# Side-chain edits in a nanobody against 5-formyltetrahydrofolate cyclo-ligase

A surface that mixes oily and charged groups poses a chemical problem: a binder must cover the nonpolar patches while compensating any polar group that it strips of water. The site studied here, on 5-formyltetrahydrofolate cyclo-ligase from Pseudomonadota, was such a surface. Formed largely by loops and strands, it set aromatic rings and prolines beside acidic and basic side chains.

Target sequence: MGFKLETVENLSEWKKHQRKRLISARENIPEKTHWEWSQAISGNLMQKLPNPQKMIIGIYCPFRGEYDPRSIARYLIQNGATLALPEIIGKDTPLCFREWSIDTPMKNGAYDIPIPVDTQIVRPDAVIIPMVGFDQRGYRLGYGSGFFDRTLASYQRQPLSLGVAFEMQRLEDTYPQAHDIAMHYVITETGNFQTKNY

Starting nanobody (VHH): QVQLVESGGGLVQAGGSLRLSCAASGSRLSTYLIGWYRQAPGKQRDFLAVIIPWDNAAYADSVKGRFTISRDNAKNTAYLQMNSLKVEDTAVYYCAARYRFGREDRYWGQGTQVTVSS

Modelled complex:
């Protein structure tokens, strides 16, 4: 296993291959199963966020077969949380989180990416983070840009990091680099596990 | 990969209405940012509207109040409702799909012609 990944080039190509494979597998989940598994993940997330009142919680727009966070978002809004969406502010820089809700007016932003009109940049108490792959230690394989690792590293006090994925996206090892940051919890449709103390 | 096909274009009188459709295959449209654009002859492709998976939408100032973007996830189709059409709305209309973060390839349809006559 380790001897197959002796160089940075070999590791980079392995990760690229794993991303392609895992995204393709996720996209091929039948629609009914995807819905059922997303509902299960939402339920397991609620167990980790039982009292979301007045919390600021980062969420995301689902992409290419990711867990569908609509149920958890409605639960959080109904229970008094403020939601925020991540926003790219520059190449190789940390993301920021901007306050958002289902009824927030939007305007066209850079690269025709819509942004909320007149809402604040906020610091989340918790962030729900999609993962292309994950391992038992809570390290994620993302899309390869490093935005979330840089973002988590930029906070003086870490938000609660809740990594979400389907169980099929589990890897034996993600081969994390020294600067990669493990999630506090990993949540799948089969349950959740804590990987480090919050 | 997502594949997109626009339809619903045609000839319409000024002041009239059209609804454009953007049918998707190969992927679920509901997981993309969906935009509508247009290109008049000799001009650059102009942004018109975008809708995110959460159904929030944004519009260019030139069409705000006249055009409405929407989608029907059950039909895997996005729409552009165009009202109060003007001669300057004459163009080829394109839908596009993209991811909100980083990986910024847009997947374009072939386009559908809209012609507004006075």
């Amino acid at each position: 296993m380790g001897f197959k990944l002796e160089t940075v080039e070999n590791l980079s190509e392995w990760k690229k291959h794993q991303r392609k494979r895992l995204i393709s597998a996720r996209e091929n989940i039948p629609e009914k199963t995807h819905w059922e598994w997303s509902q299960a993940i939402s339920g397991n997330l609620m167990q980790k966020l039982p009292n979301p009142q007045k919390m600021i919680i980062g969420i995301y727009c689902p992409f290419r077969g990711e867990y569908d966070p609509r149920s958890i978002a409605r639960y959080l809004i109904q229970n008094g949380a403020t939601l925020a969406l991540p926003e790219i502010i520059g190449k190789d820089t940390p993301l920021c989180f901007r306050e958002w809700s289902i009824d927030t007016p939007m305007k066209n932003g850079a690269y025709d990416i819509p942004i909320p009109v007149d809402t604040q940049i906020v610091r989340p108490d918790a962030v729900i983070i999609p993962m292309v792959g994950f391992d038992q230690r809570g390290y994620r394989l993302g899309y390869g840009s490093g935005f979330f690792d840089r973002t988590l590293a930029s906070y003086q006090r870490q938000p609660l990091s809740l990594g979400v994925a389907f169980e099929m996206q589990r890897l034996e090892d993600t081969y994390p680099q020294a600067h990669d940051i493990a999630m506090h919890y990993v949540i799948t449709e089969t349950g959740n596990f804590q990987t480090k103390n919050y | 990969q997502v594949q997109l096909v626009e339809s619903g274009g045609g000839l319409v009188q000024a002041g009239g209405s059209l609804r454009l459709s953007c049918a998707a295959s190969g992927s679920r449209l509901s997981t993309y940012l969906i935009g509508w654009y247009r290109q008049a002859p000799g001009k650059q492709r102009d942004f018109l509207a975008v809708i995110i998976p959460w159904d929030n939408a944004a519009y260019a100032d030139s069409v705000k109040g006249r055009f409405t973007i929407s989608r029907d996830n059950a039909k895997n189709t996005a729409y552009l409702q165009m009202n109060s059409l003007k001669v300057e709305d004459t163009a080829v209309y394109y839908c596009a799909a993209r991811y909100r973060f980083g990986r910024e390839d847009r997947y374009w349809g072939q386009g559908t012609q809209v012609t507004v006559s006075s």

All structures and binding changes were computed from modelled interfaces, and none was measured. Residues were numbered sequentially along each chain, without an antibody numbering scheme. A script chose the edits, all in the binder, and each mutant was built on and compared with the best design so far, termed the reference.

## S30E

Ser30, in the binder's CDR1, only grazed target Arg70. Under S30E, the predicted affinity did not move appreciably, and serine was retained. Glutamate remained just as marginally in contact with Arg70, suggesting that the opposite charges were poorly placed to pair.

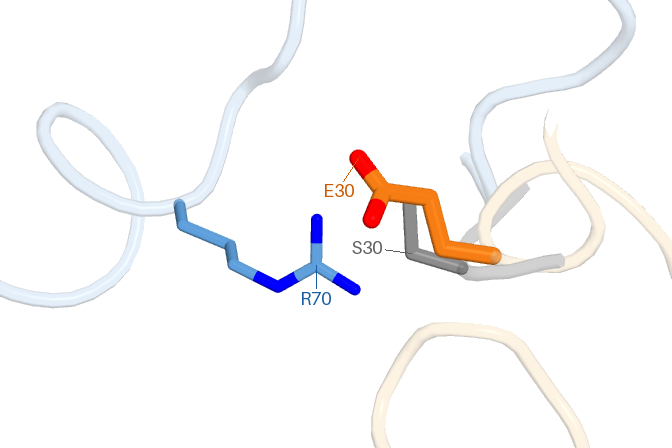
The S30E edit beside target Arg70, with the old side chain gray, the new one orange and the target blue. Dashes in these pictures mark polar contacts in a single prediction; the discussion ignores those that don't recur across predictions.

## N56M and A57T

In CDR2, Asn56 lay against target Trp100 and Met106 and hydrogen-bonded to Trp100 and the backbone of Ser101, Ile102 and Thr104. Its neighbour Ala57 brushed Met106. Of the reference and the N56M/A57T mutant, the better predicted binder was the mutant, which became the reference.

Met56 gave up the hydrogen bonds and rested against target Cys61, Trp100 and Met106, while Thr57 stayed peripheral. A flexible, nonpolar side chain plausibly suited these aromatic and sulfur-containing neighbours, although the two edits were not tested separately.

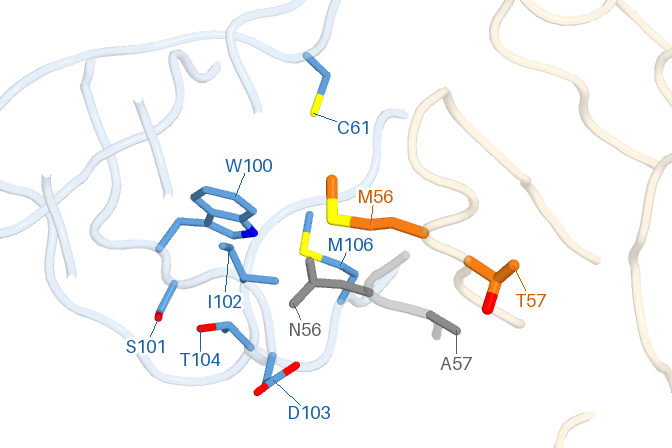
The N56M and A57T edits with target Cys61, Trp100, Met106 and the intervening segment from Ser101 to Thr104.

## W54F

Trp54 of CDR2 contacted target Cys61, Pro62, Pro69, Arg70 and Trp100 and formed a hydrogen bond to Asp68. W54F greatly weakened predicted binding and was discarded. The mutant could not be placed on the target with confidence, so its contacts were unknown. Phenylalanine is smaller than tryptophan and lacks its hydrogen-bond donor, and either deficit might have mattered.

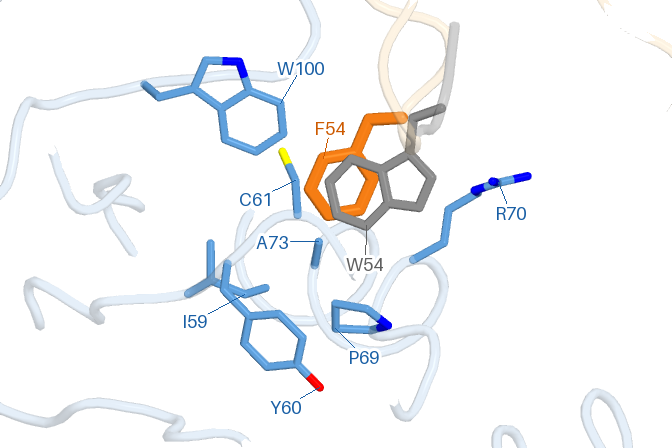
The W54F edit among target residues including Tyr60, Cys61, Pro69, Arg70 and Trp100.

## L33N

Leu33 of CDR1 sat against target Phe63 and Ile113. The L33N mutant was classed as lowering predicted affinity and was not kept. Asn33 made only glancing contact with Phe63, and binder Ile52 and Pro53 also lost their hold on that ring. The polar amide was probably a poor substitute in a hydrophobic cluster, a cost that a new salt bridge between binder Arg106 and target Asp112 did not offset.

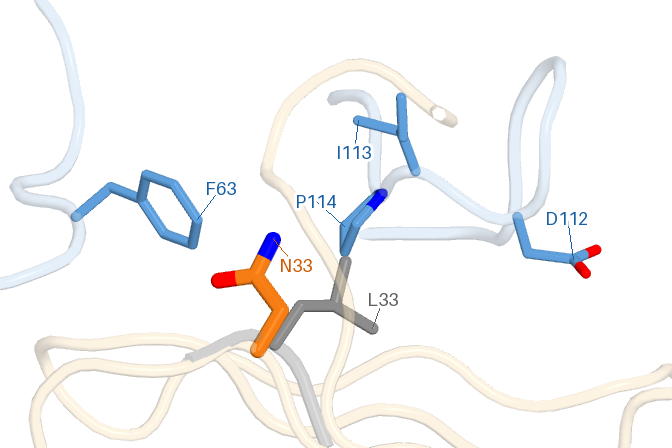
The L33N edit with target Phe63, Asp112, Ile113 and Pro114.

## T57A and F101L

This mutant restored alanine at position 57, where threonine skimmed target Met106, and replaced CDR3 Phe101, which nestled among target Pro86, Ile88, Leu95, Phe147 and Phe148. The pair was expected to leave the nanobody less able to bind, and the reference stood.

Ala57 was as peripheral as threonine had been, but Leu101 reached only Ile88. An underfilled hydrophobic pocket was the likelier cause, though a contribution from T57A could not be excluded.

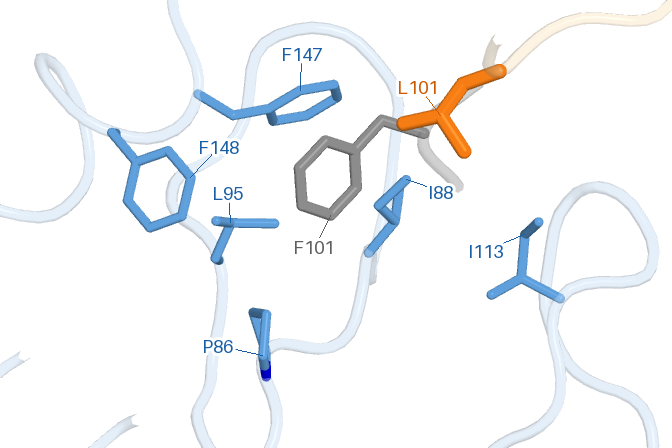
The F101L edit with target Pro86, Ile88, Leu95, Phe147 and Phe148.

## L33T

L33T again replaced the binder leucine that lay on target Phe63 and Ile113. The computed consequence for complex formation was a loss, and leucine stayed. Thr33 held no stable contact with the target. Like asparagine, threonine apparently offered too little nonpolar surface and reach to bridge the two target side chains.

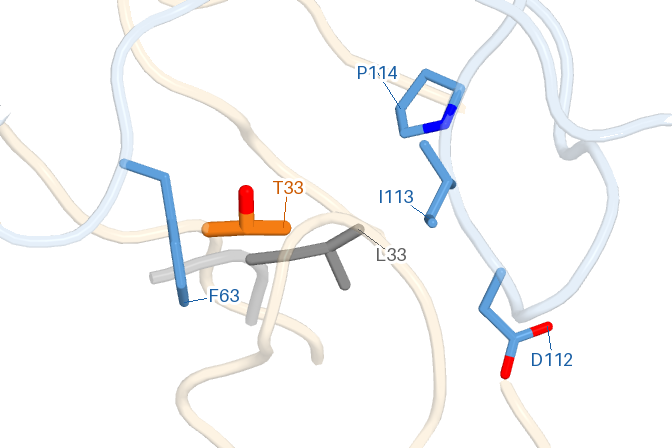
The L33T edit with target Phe63, Asp112, Ile113 and Pro114.

## R98Y and R100A

Two CDR3 arginines were replaced together. Arg98 hydrogen-bonded to the backbone of target Tyr111 and Asp112, while Arg100 bonded to the Cys61 backbone, leaned on Phe63 and formed a salt bridge with Glu66. Under R98Y/R100A, predicted affinity moved upward, and both edits were carried forward.

Tyr98 kept a hydrogen bond to the Asp112 backbone and also lay against that residue. Ala100 touched Phe63 and Ile113. Binder Arg106 took up the bond to the Tyr111 backbone and paired with Asp112. Arginine is costly to remove from water, so uncharged replacements may have fitted more cheaply, but the gain could not be assigned to either edit.

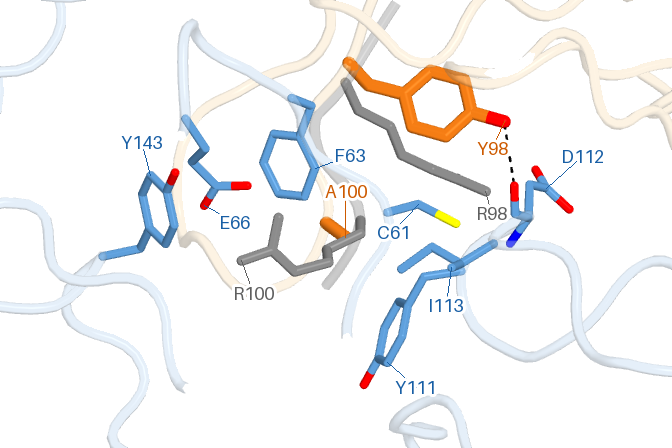
The R98Y and R100A edits with target Cys61, Phe63, Glu66, Tyr111, Asp112 and Ile113.

## F101W

Binder Phe101 now contacted target Phe63, Pro86, Ile88 and Leu95. Between the reference and the F101W mutant, the prediction favored the mutant, which became the new reference. Trp101 retained Pro86, Ile88 and Leu95 and exchanged Phe63 for Tyr143 and Phe148. The larger ring system probably filled the pocket more completely, consistent with the poorer result of the mutant that carried leucine here.

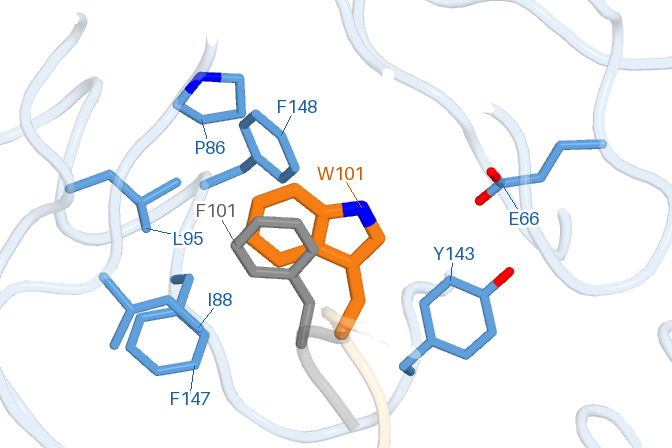
The F101W edit with target Pro86, Ile88, Leu95, Tyr143, Phe147 and Phe148.

## G102H

Gly102 of CDR3 had no persistent contact with the target. G102H had essentially no effect on predicted binding, so glycine remained. His102 did settle against target Tyr143, but the contacts did not explain why this brought no benefit.

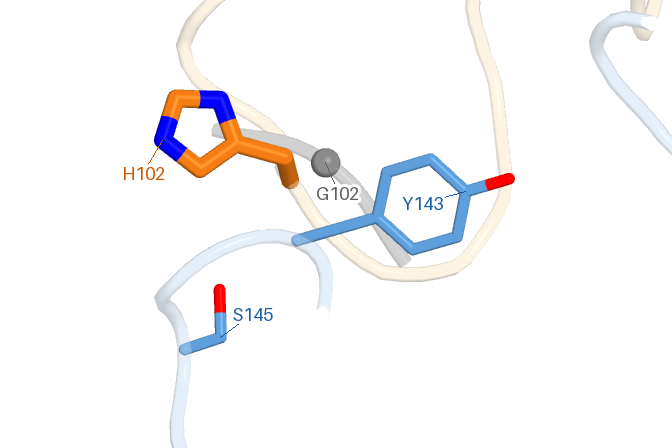
The G102H edit near target Tyr143 and Ser145.

## T31K and R106Y

Thr31 of CDR1 shared a backbone-to-backbone hydrogen bond with target Arg64. Arg106 of CDR3 bonded to the target's Tyr111 backbone and formed a salt bridge with Asp112. The T31K/R106Y mutant was rated as sharply lowering predicted affinity and was dropped.

No reliable bound arrangement emerged. Lysine could have brought an unwelcome positive charge near Arg64, and tyrosine could not have sustained the salt bridge, but their effects were inseparable.

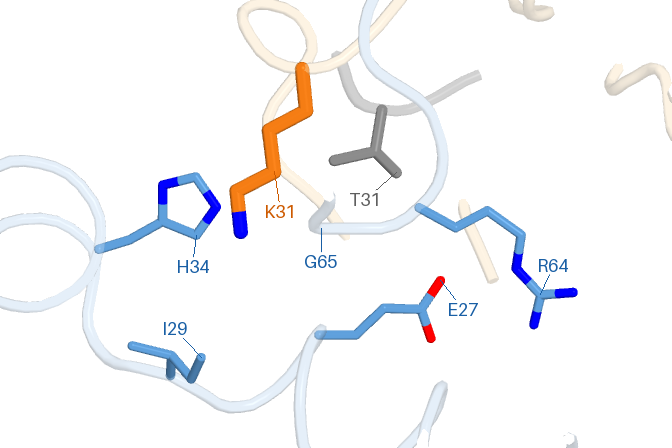
The T31K edit with target Glu27, Ile29, His34, Arg64 and Gly65.

## R103L

In the reference, CDR3 Arg103 made no lasting contact with the target. R103L was expected to leave the nanobody better able to bind, and it was adopted. Leu103 lay against target Tyr111 and Phe147. Elsewhere, binder Leu33 gained target Pro114 and binder Tyr98 gained Ile113, while Trp101 lost Ile88. Replacing an unpaired charge with a hydrocarbon side chain probably allowed the loop to cover a nearby nonpolar patch.

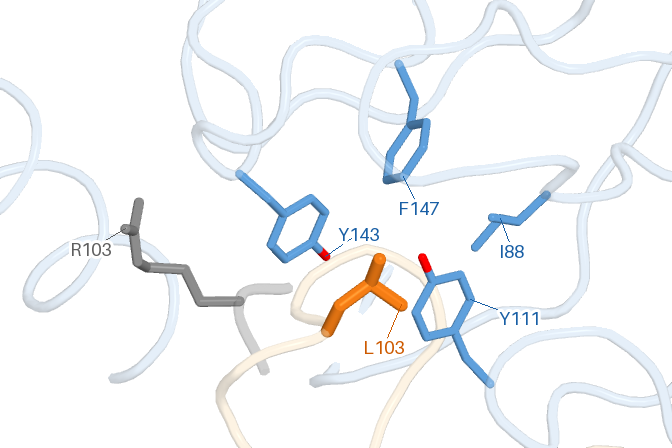
The R103L edit with target Ile88, Tyr111, Tyr143 and Phe147.

## Y99F

Tyr99 of CDR3 contacted target Phe63, Arg64 and Tyr143 and hydrogen-bonded to Arg64. For Y99F, the modelled consequence for complex formation was no clear difference, and tyrosine was kept. Phe99 preserved the ring contacts without the hydrogen bond, suggesting that the hydroxyl contributed little net benefit.

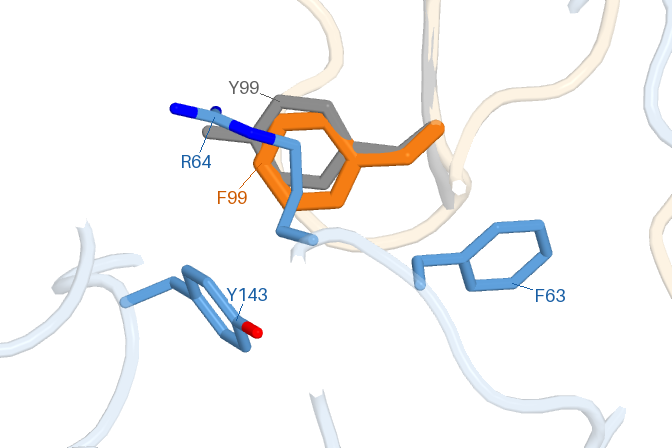
The Y99F edit with target Phe63, Arg64 and Tyr143.

## L103I

L103I altered the branching of binder Leu103, which rested on target Tyr111 and Phe147. Predicted affinity stayed about level, and the reference was unchanged. Ile103 kept Tyr111 but touched Lys91 in place of Phe147, and binder Tyr98 lost target Ile113. Nonpolar character thus seemed more important here than exact shape.

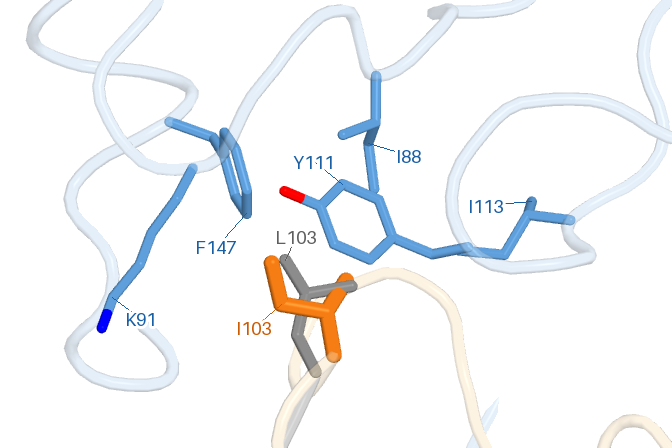
The L103I edit with target Ile88, Lys91, Tyr111, Ile113 and Phe147.

## L33R

Binder Leu33 by now spanned target Phe63, Ile113 and Pro114. Of the reference and the L33R mutant, the better predicted binder was the reference, which was retained. Arg33 kept only Phe63, and binder Pro53 and Tyr99 lost contact with that ring, although Ile52 and Pro53 gained target Cys61. Length alone evidently did not suffice: arginine, asparagine and threonine all appeared too polar for this position.

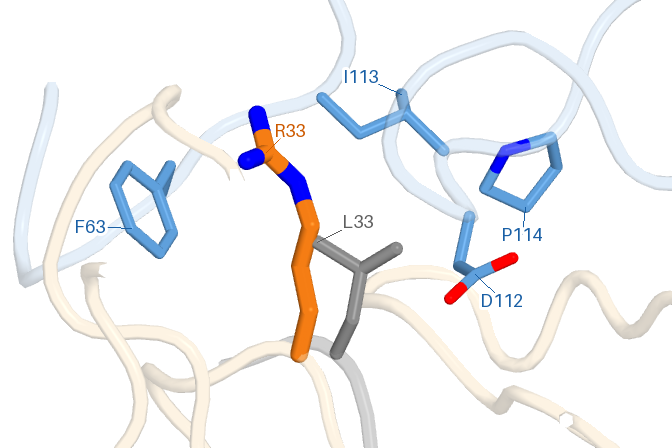
The L33R edit with target Phe63, Asp112, Ile113 and Pro114.

## P53R and R106L

Pro53 of CDR2 lay on target Pro62 and Phe63, while binder Arg106 engaged Asp112 and the Tyr111 backbone. P53R/R106L severely weakened predicted binding, and neither edit was kept.

Arg53 formed a salt bridge with target Asp68 and retained Pro62 but left Phe63. Leu106 had no stable partner, and binder Tyr32 lost its hydrogen bond to target Arg64. Both mutants that replaced Arg106 fared much worse, which pointed to its importance, but each carried a second edit. Here, removing proline might also have loosened CDR2.

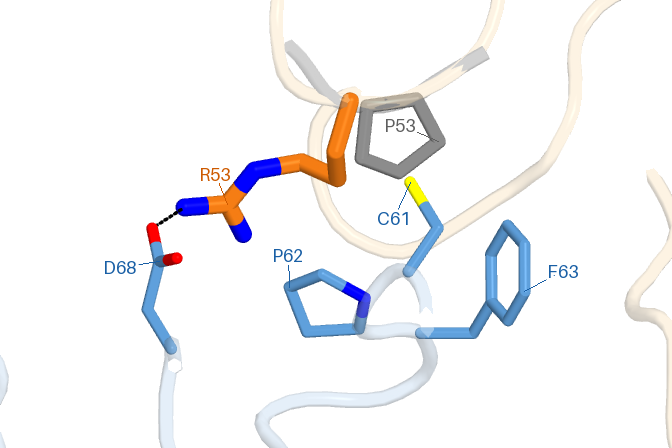
The P53R edit with target Cys61, Pro62, Phe63 and Asp68.

## The resulting design

The best design overall carried N56M, A57T, R98Y, R100A, F101W and R103L. It was predicted to bind far better than the starting nanobody, with a confidently modelled interface.

Final sequence: QVQLVESGGGLVQAGGSLRLSCAASGSRLSTYLIGWYRQAPGKQRDFLAVIIPWDMTAYADSVKGRFTISRDNAKNTAYLQMNSLKVEDTAVYYCAAYYAWGLEDRYWGQGTQVTVSS

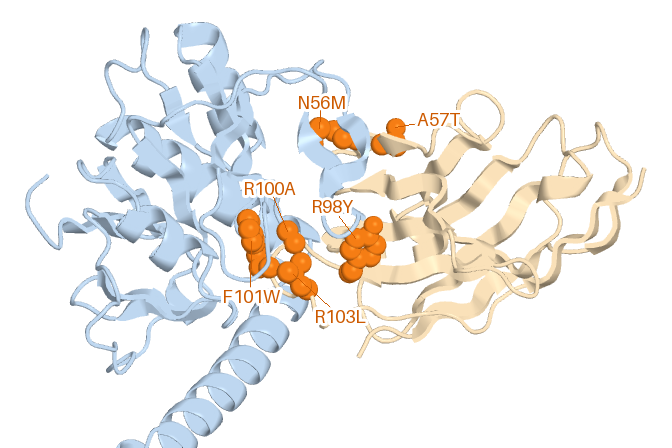
The final complex, with the target pale blue, the binder pale orange and side chains differing from the start shown as orange spheres.

## What the target asked of a binder

The predictions favored nonpolar and aromatic side chains at the main contact points. Binder position 33 was best served by leucine over target Phe63, Ile113 and Pro114. Position 54 favored tryptophan, with its ring by target Pro69 and Arg70 and its hydrogen bond to Asp68. Position 101 also favored tryptophan, among target Pro86, Leu95, Tyr143 and Phe148. Position 103 accepted leucine or isoleucine against target Tyr111, and position 99 accepted either tyrosine or phenylalanine. Met56 with Thr57, and Tyr98 with Ala100, were supported as pairs.

The models also favored preserving the polar contacts around target Asp112, notably that of binder Arg106, and leaving binder Thr31 and Pro53 in place, although the evidence came from double mutants. They argued against polar or charged residues at 33, a smaller ring at 54, an unpaired arginine at 103 and probably a smaller side chain at 101. Glutamate at 30 and histidine at 102 offered no predicted advantage.